The starting design was a nanobody directed at a 6-phosphogluconate dehydrogenase NADP-binding domain-containing protein. It sat with CDR2 against the target's N-terminus and nearby loops, and CDR3 across hydrophobic strand residues and an adjacent helix. All structures here were modeled, so every effect on binding is a prediction, not a measurement.

Target: MSPQLAWIGLGNMGRVGIPYLGMCKNLVEKGDLDKPLIIFNRTQKRATDLSARLPSGTSTVASSLEEAVSKADIVFTCLGDDAAIKDTIGAAVKGNVEGKLFVDCSTVHPDTTDMLAESIKSQGAELVA

Starting design: DVQLVESGGGLVNPGGSLRLSCAASGRTFSNPIWGWFRQAPGKEREFVVAILSNGLKKDAVSLEGRFTISRDNAKNTVYLQINSLRPEDTAVYYCASADNIMAFLNGDASDFAYWGQGTLVTVSS

Predicted complex (target, then binder):
Amino acid sequence: MSPQLAWIGLGNMGRVGIPYLGMCKNLVEKGDLDKPLIIFNRTQKRATDLSARLPSGTSTVASSLEEAVSKADIVFTCLGDDAAIKDTIGAAVKGNVEGKLFVDCSTVHPDTTDMLAESIKSQGAELVA
Amino acid sequence: DVQLVESGGGLVNPGGSLRLSCAASGRTFSNPIWGWFRQAPGKEREFVVAILSNGLKKDAVSLEGRFTISRDNAKNTVYLQINSLRPEDTAVYYCASADNIMAFLNGDASDFAYWGQGTLVTVSS
């Protein structure tokens, strides 16, 4: 039994190339997961393109942020800037996030991460960077 | 530094159940990840189960859900419940601690910083 994972956003993580592909491959191939990785991106074609590059049956694409977060126990965020991560976390916590872990893989200022971690904790969840 | 001491091992019959304990002392991580590994004779150490500080859990799929981790924060103790014991479960069982989410996600022994000395479980054949 493993937690349900979701991957939100397709930012570059401060690296060249397609770094989220390597991370997602690691999760689905090495994580011994018993559930497909849920992928969401605002531009849905990019999420379906990522899913197509992962091993067959190891990922699904959510139609909305709300769907992805509601189903997940661990939510990875990989977004391009501080505003994007603030908007995404702000939208996510409008649902019930109690007991969830957010793992931020974005290239954002540590002060932004710290502020979001406090906000997330007040809603019964945790955020780590 | 943290010290981990496992207990509860012994000889058990097939089909039985056993509960191992891991008492932690000293300075633990602020948000520890606890894991159980095992090493059967002549085999490599393998991942069994892990738990995050927030209570989320993961087990090795090959073990078919027979192994459950839990913790008691008041006692600073981690437990491993083993059900439907089989002869192939005979091994030295180790508890371990880490501070890194990748230890939990990958179940890789190299990502765990602190280790107990192990407790032997023998399942009669």

Numbering is sequential along each chain rather than by an antibody scheme. Binder Asn54, Lys58, Asp59, Asn106 and framework Val61 made hydrogen bonds to the target, while binder Leu56, Ile101, Phe104 and Leu105 supplied nonpolar packing. Edits always refer to the binder, and each step was compared with the working design, the best so far.

## Step 1: N54L, D59R, F104I

Asn54 hydrogen-bonded to the backbone of target Gly99, Asp59 bonded to target Met1, and Phe104 rested on target Pro3. With all three replaced, predicted binding was greatly reduced. The variant could not be placed reliably, so lost polar anchoring is only a possible cause.

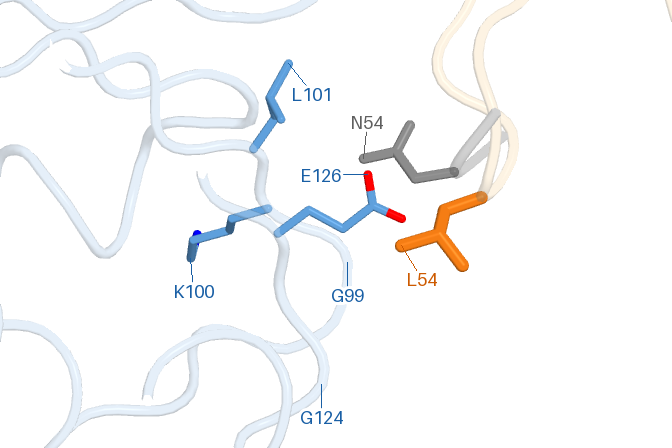
N54L overlaid on the earlier pose near target Gly99, Lys100 and Glu126, with the old side chain gray, the new one orange and target residues blue. Throughout, dashed lines are the polar contacts of just the one model drawn; the description keeps to bonds found in a majority of the models.

## Step 2: L56I, F112W

Leu56 in CDR2 lay against target Asp73 and Ile74, while Phe112 in CDR3 had no lasting contact. The variant ranked better and became the working design. Ile56 kept both partners and added target Pro3, suggesting that its branching suited this site, although F112W, still out of contact, may have contributed.

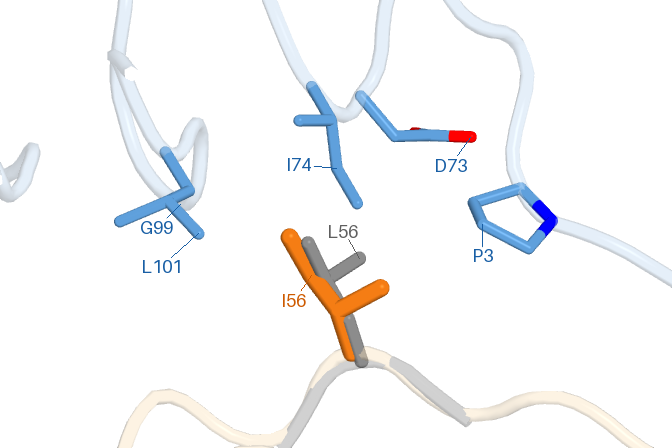
L56I beside target Pro3, Asp73 and Ile74.

## Step 3: I101E, L105V

Binder Ile101 grazed target Leu101 and Val103, and Leu105 packed against target Leu5 and Phe76. The variant was a far poorer predicted binder. Glu101 met target Leu101 and Val128, but Val105 only brushed the target, and Ile56 lost target Ile74. Shortening Leu105 and placing a charge among nonpolar residues could both have been costly.

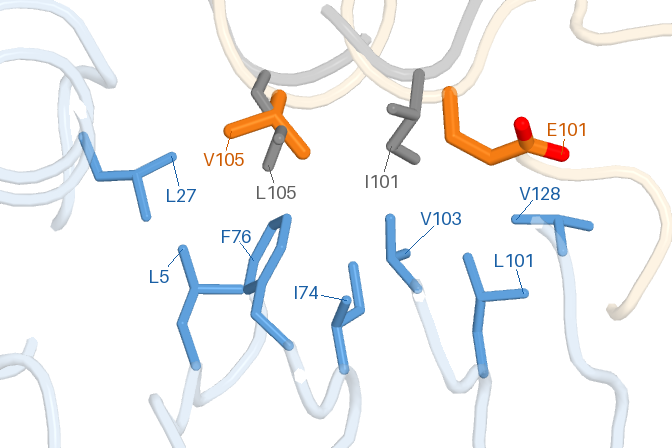
L105V and I101E near target Leu5, Phe76, Leu101 and Val128.

## Step 4: K57T, N106L, D111L

Lys57 lightly touched target Pro3, Asn106 now only skimmed target Asn26, Lys30 and Gly31, and Asp111 had no stable contact. Predicted binding improved, and all three edits entered the working design.

Leu106 packed against Leu27 and Lys30 of the target helix, binder Ile101 settled onto target Leu101, and Leu105 gained target Leu27. Thr57 stayed peripheral and Leu111 out of contact. Leucine can cover both another leucine and a lysine's aliphatic stem, making N106L the likeliest contributor, though it was not tested alone.

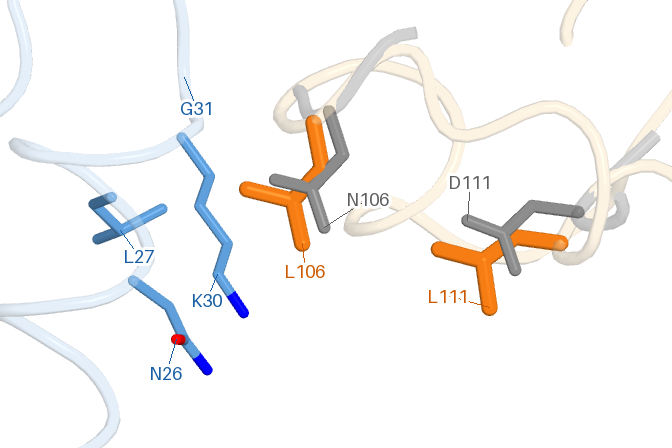
N106L and D111L, with target Asn26, Leu27, Lys30 and Gly31.

## Step 5: D108E, A109V, A113D

None of these CDR3 positions had a persistent target contact. Predicted binding was essentially unchanged, and the edits were dropped. The longer Glu108 just reached target Lys30, apparently too loosely for the opposite charges to help.

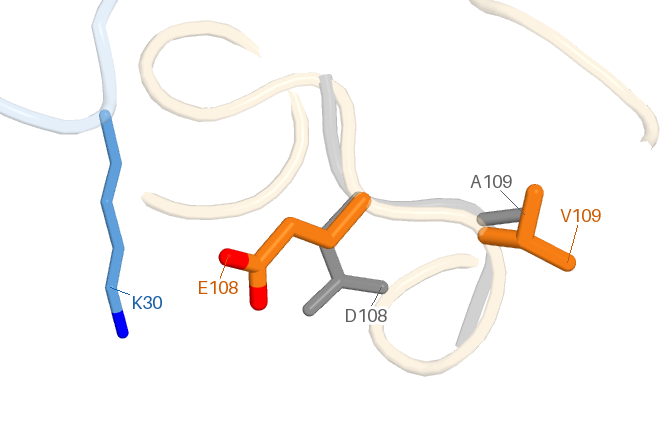
D108E and A109V, with target Lys30.

## Step 6: A98S, D108E

Ala98, like Asp108, made no regular contact with the target. The variant ranked about level with the working design, which was retained. Ser98 found no partner, and Glu108 again only grazed target Lys30.

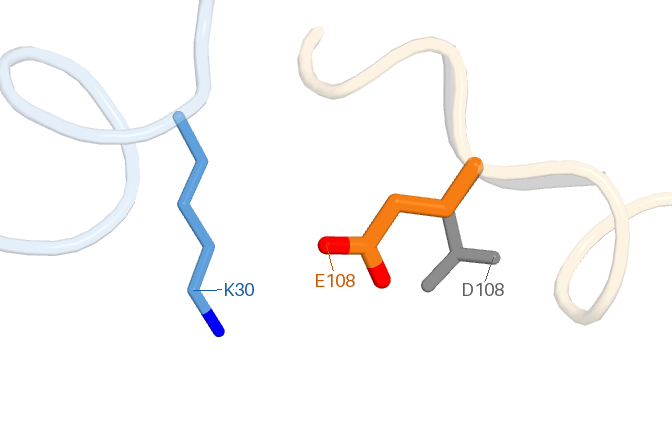
D108E near target Lys30.

## Step 7: D99R, A113D

Asp99 and Ala113 lay in CDR3, clear of the target. Reversing one charge and adding another left predicted binding much the same, and neither edit was kept. Both new side chains remained outside the interface, which probably explains the indifference.

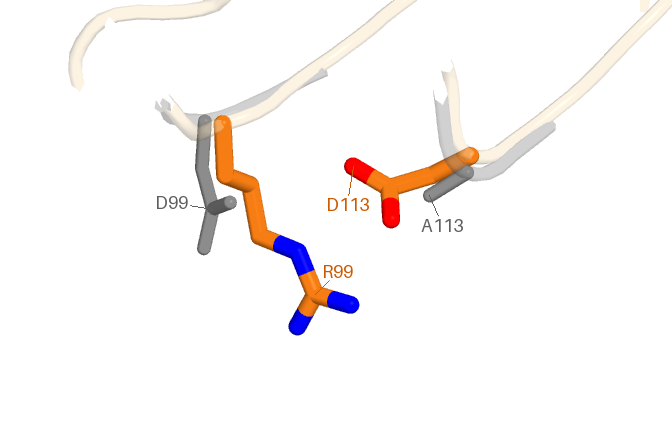
D99R and A113D, with no target residue close enough to draw.

## Step 8: T57K, D59S, I101V

Thr57 brushed target Met1 and Pro3, Asp59 bonded to and packed against target Met1, and binder Ile101 covered target Leu101 and Val103. The variant was predicted to bind about as well but was not adopted.

Ser59 preserved the hydrogen bonding without the packing, Val101 held only target Val103, and Lys57 stayed marginal. A small polar residue thus seemed sufficient at 59, and threonine dispensable at 57.

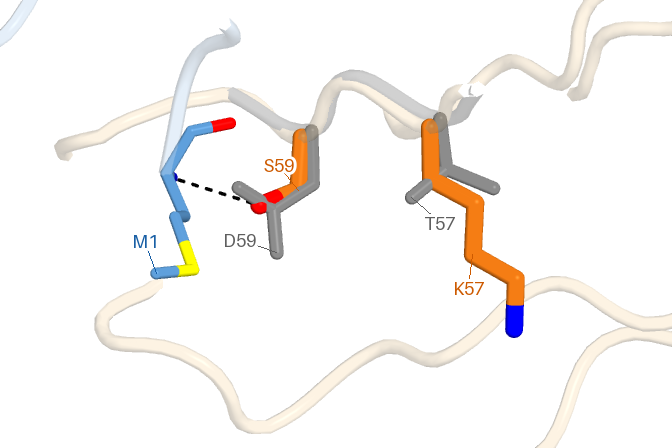
D59S and T57K near target Met1.

## Step 9: D59E, L105N, L106Q

Asp59 held target Met1, Leu105 contacted target Leu5, Leu27 and Phe76, and Leu106 lay on target Leu27 and Lys30. This variant ranked far worse, and its position on the target was uncertain. Polar amides plausibly suited the hydrophobic patch poorly, though lengthening residue 59 may also have mattered.

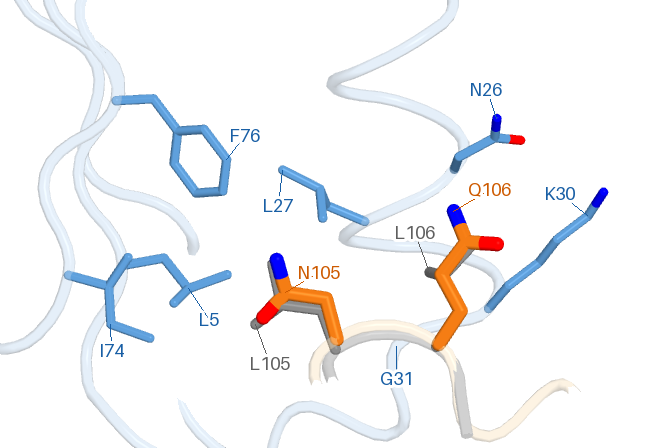
L105N and L106Q overlaid on the earlier pose near target Leu5, Leu27, Lys30 and Phe76.

## Step 10: N54Y, D59Y, L105F

Aromatic residues replaced Asn54, by now only loosely touching target Gly99, Lys100, Leu101 and Glu126; Asp59, bonded to target Met1; and Leu105, on the hydrophobic patch. Predicted binding fell sharply.

Tyr54 packed against target Glu126 and Phe105 added target Ile74, but Tyr59 lost the hydrogen bonds to target Met1. Binder Val61 and Leu106 gained contacts, while Ile56, Lys58 and Ile101 lost some. The bulkier side chains may have shifted the binder.

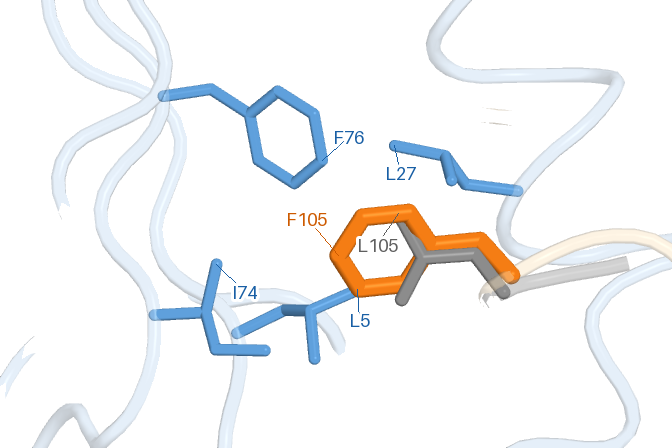
L105F among target Leu5, Leu27, Ile74 and Phe76.

## Step 11: D99R, N100D

Neither Asp99 nor Asn100 in CDR3 consistently touched the target. The variant was neither a better nor a poorer predicted binder, so the working design stood. The new charges likewise found no target partner.

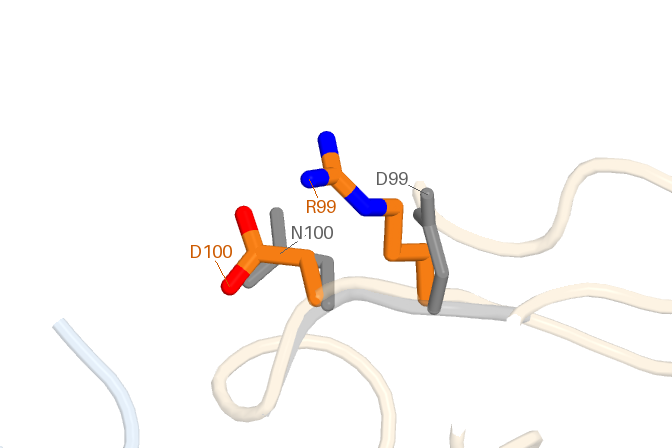
D99R and N100D, with no target residue near enough to show.

## Step 12: I56V, T57L, D59A

Ile56 contacted target Pro3, Asp73 and Ile74, Thr57 skimmed target Met1 and Pro3, and Asp59 bonded to target Met1. The variant was predicted to bind worse.

Val56 retained only target Pro3, Leu57 stayed peripheral, and Ala59 kept just the main-chain bond to target Met1. New contacts from Val61 to target Asp34 and Phe104 to target Ile74 apparently did not offset the shorter reach at 56 and the missing polar group at 59.

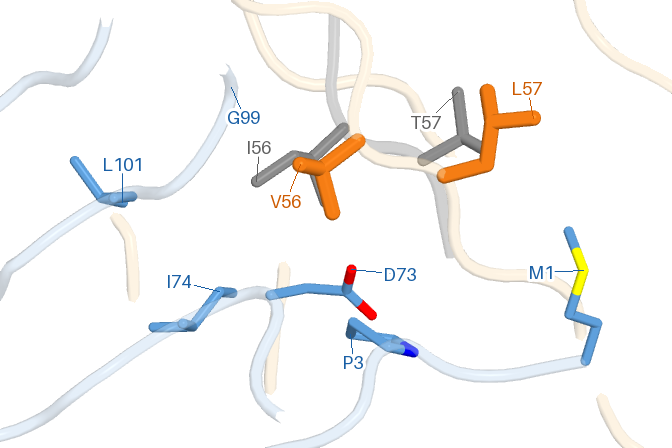
I56V and T57L near target Met1, Pro3, Asp73 and Ile74.

## Step 13: F29I, A113D

Phe29 in CDR1 and Ala113 in CDR3 both sat outside the interface. The ranking was virtually unchanged, and the edits were set aside. Neither replacement engaged the target.

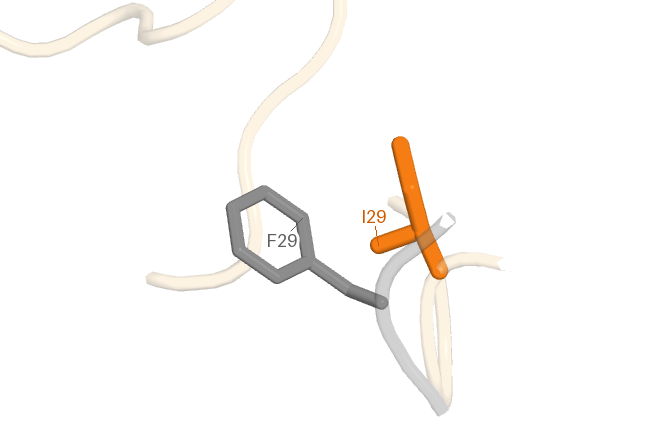
F29I, with no target residue within drawing range.

## Step 14: K58S, F104M, L105N

Lys58 lay along target Ser2 and Pro3 and hydrogen-bonded to the backbone of target Gly31. Phe104 also contacted target Pro3, and Leu105 occupied the hydrophobic patch. Predicted binding was much reduced, and no dependable arrangement emerged. Serine lacks lysine's reach and asparagine lacks leucine's nonpolar surface, so both loops may have lost their hold.

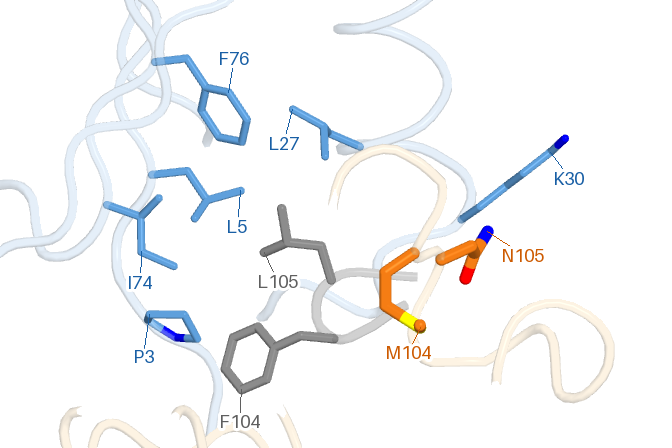
L105N and F104M overlaid on the earlier pose near target Pro3, Leu5, Leu27 and Phe76.

## Step 15: K58T, M102K, L105V

Lys58 bridged the target's N-terminus and Gly31, Met102 grazed target Leu27, and Leu105 packed against target Leu5, Leu27 and Phe76. The variant ranked far worse and could not be positioned with confidence. Shorter side chains at 58 and 105, or a charge near target Leu27, could each have been responsible.

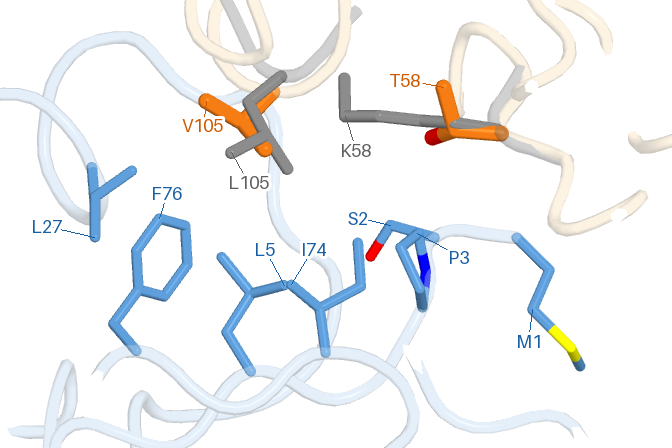
K58T and L105V, with target Ser2, Pro3, Leu5 and Phe76.

## Step 16: I56L, D59E, L105F

Ile56 spanned target Pro3, Asp73 and Ile74, Asp59 held target Met1, and Leu105 sat on the hydrophobic patch. The result was a much poorer predicted binder.

Leu56 kept only target Ile74, and Glu59 lost the bonds to target Met1. Phe105 again added target Ile74 and other CDR3 residues gained contacts, but Lys58 left target Ser2 and Pro3, and binder Ile101 left target Leu101. As in step 10, extra CDR3 packing seemed not to compensate for a loosened CDR2.

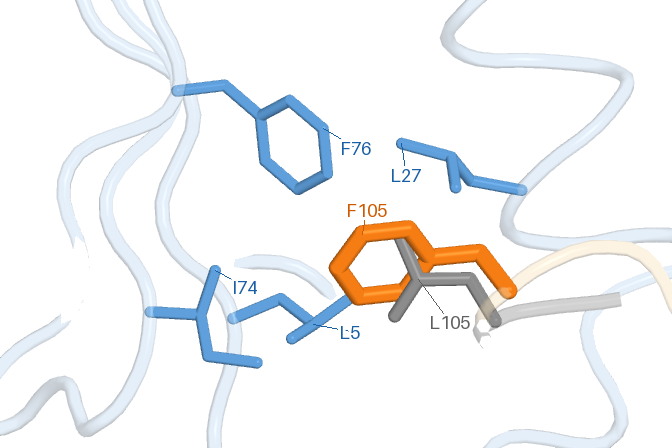
L105F against target Leu5, Leu27, Ile74 and Phe76.

## Final design

The best design came from step 4 and carried L56I, K57T, N106L, D111L and F112W. It ranked far better than the start, with a confidently predicted interface.

Final sequence: DVQLVESGGGLVNPGGSLRLSCAASGRTFSNPIWGWFRQAPGKEREFVVAILSNGITKDAVSLEGRFTISRDNAKNTVYLQINSLRPEDTAVYYCASADNIMAFLLGDASLWAYWGQGTLVTVSS

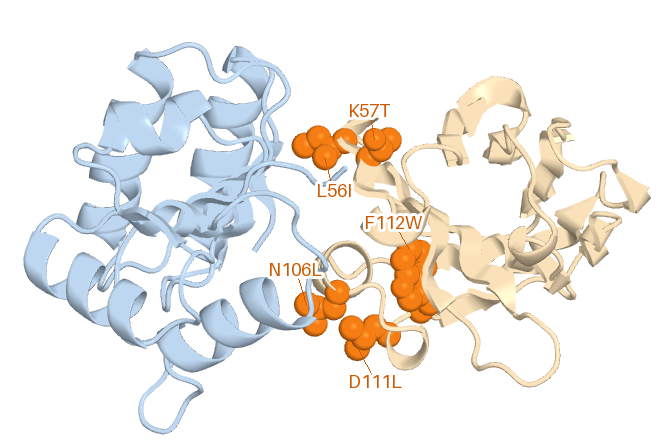
The final complex, with the target pale blue, the binder pale orange and side chains differing from the start as orange spheres.

## What the target wants

In CDR3, the predictions favored medium-sized aliphatic side chains: Leu105 on target Leu5, Leu27 and Phe76, Leu106 on the target helix, and Ile101, with valine tolerated, near target Leu101 and Val103. Phe104 covered target Pro3. In CDR2, they favored Ile56 against target Pro3, Asp73 and Ile74, the long Lys58 reaching the backbone of target Gly31, and a short polar residue, aspartate or serine, at 59 for target Met1. Framework Val61 added packing and a backbone hydrogen bond at target Asp32.

The predictions argued against smaller, polar or aromatic replacements for Leu105, larger residues at 59, shortening at 56 or 58, and charge at binder position 101, although each was tested only alongside other edits. Steps confined to positions outside the interface left predicted binding essentially unchanged.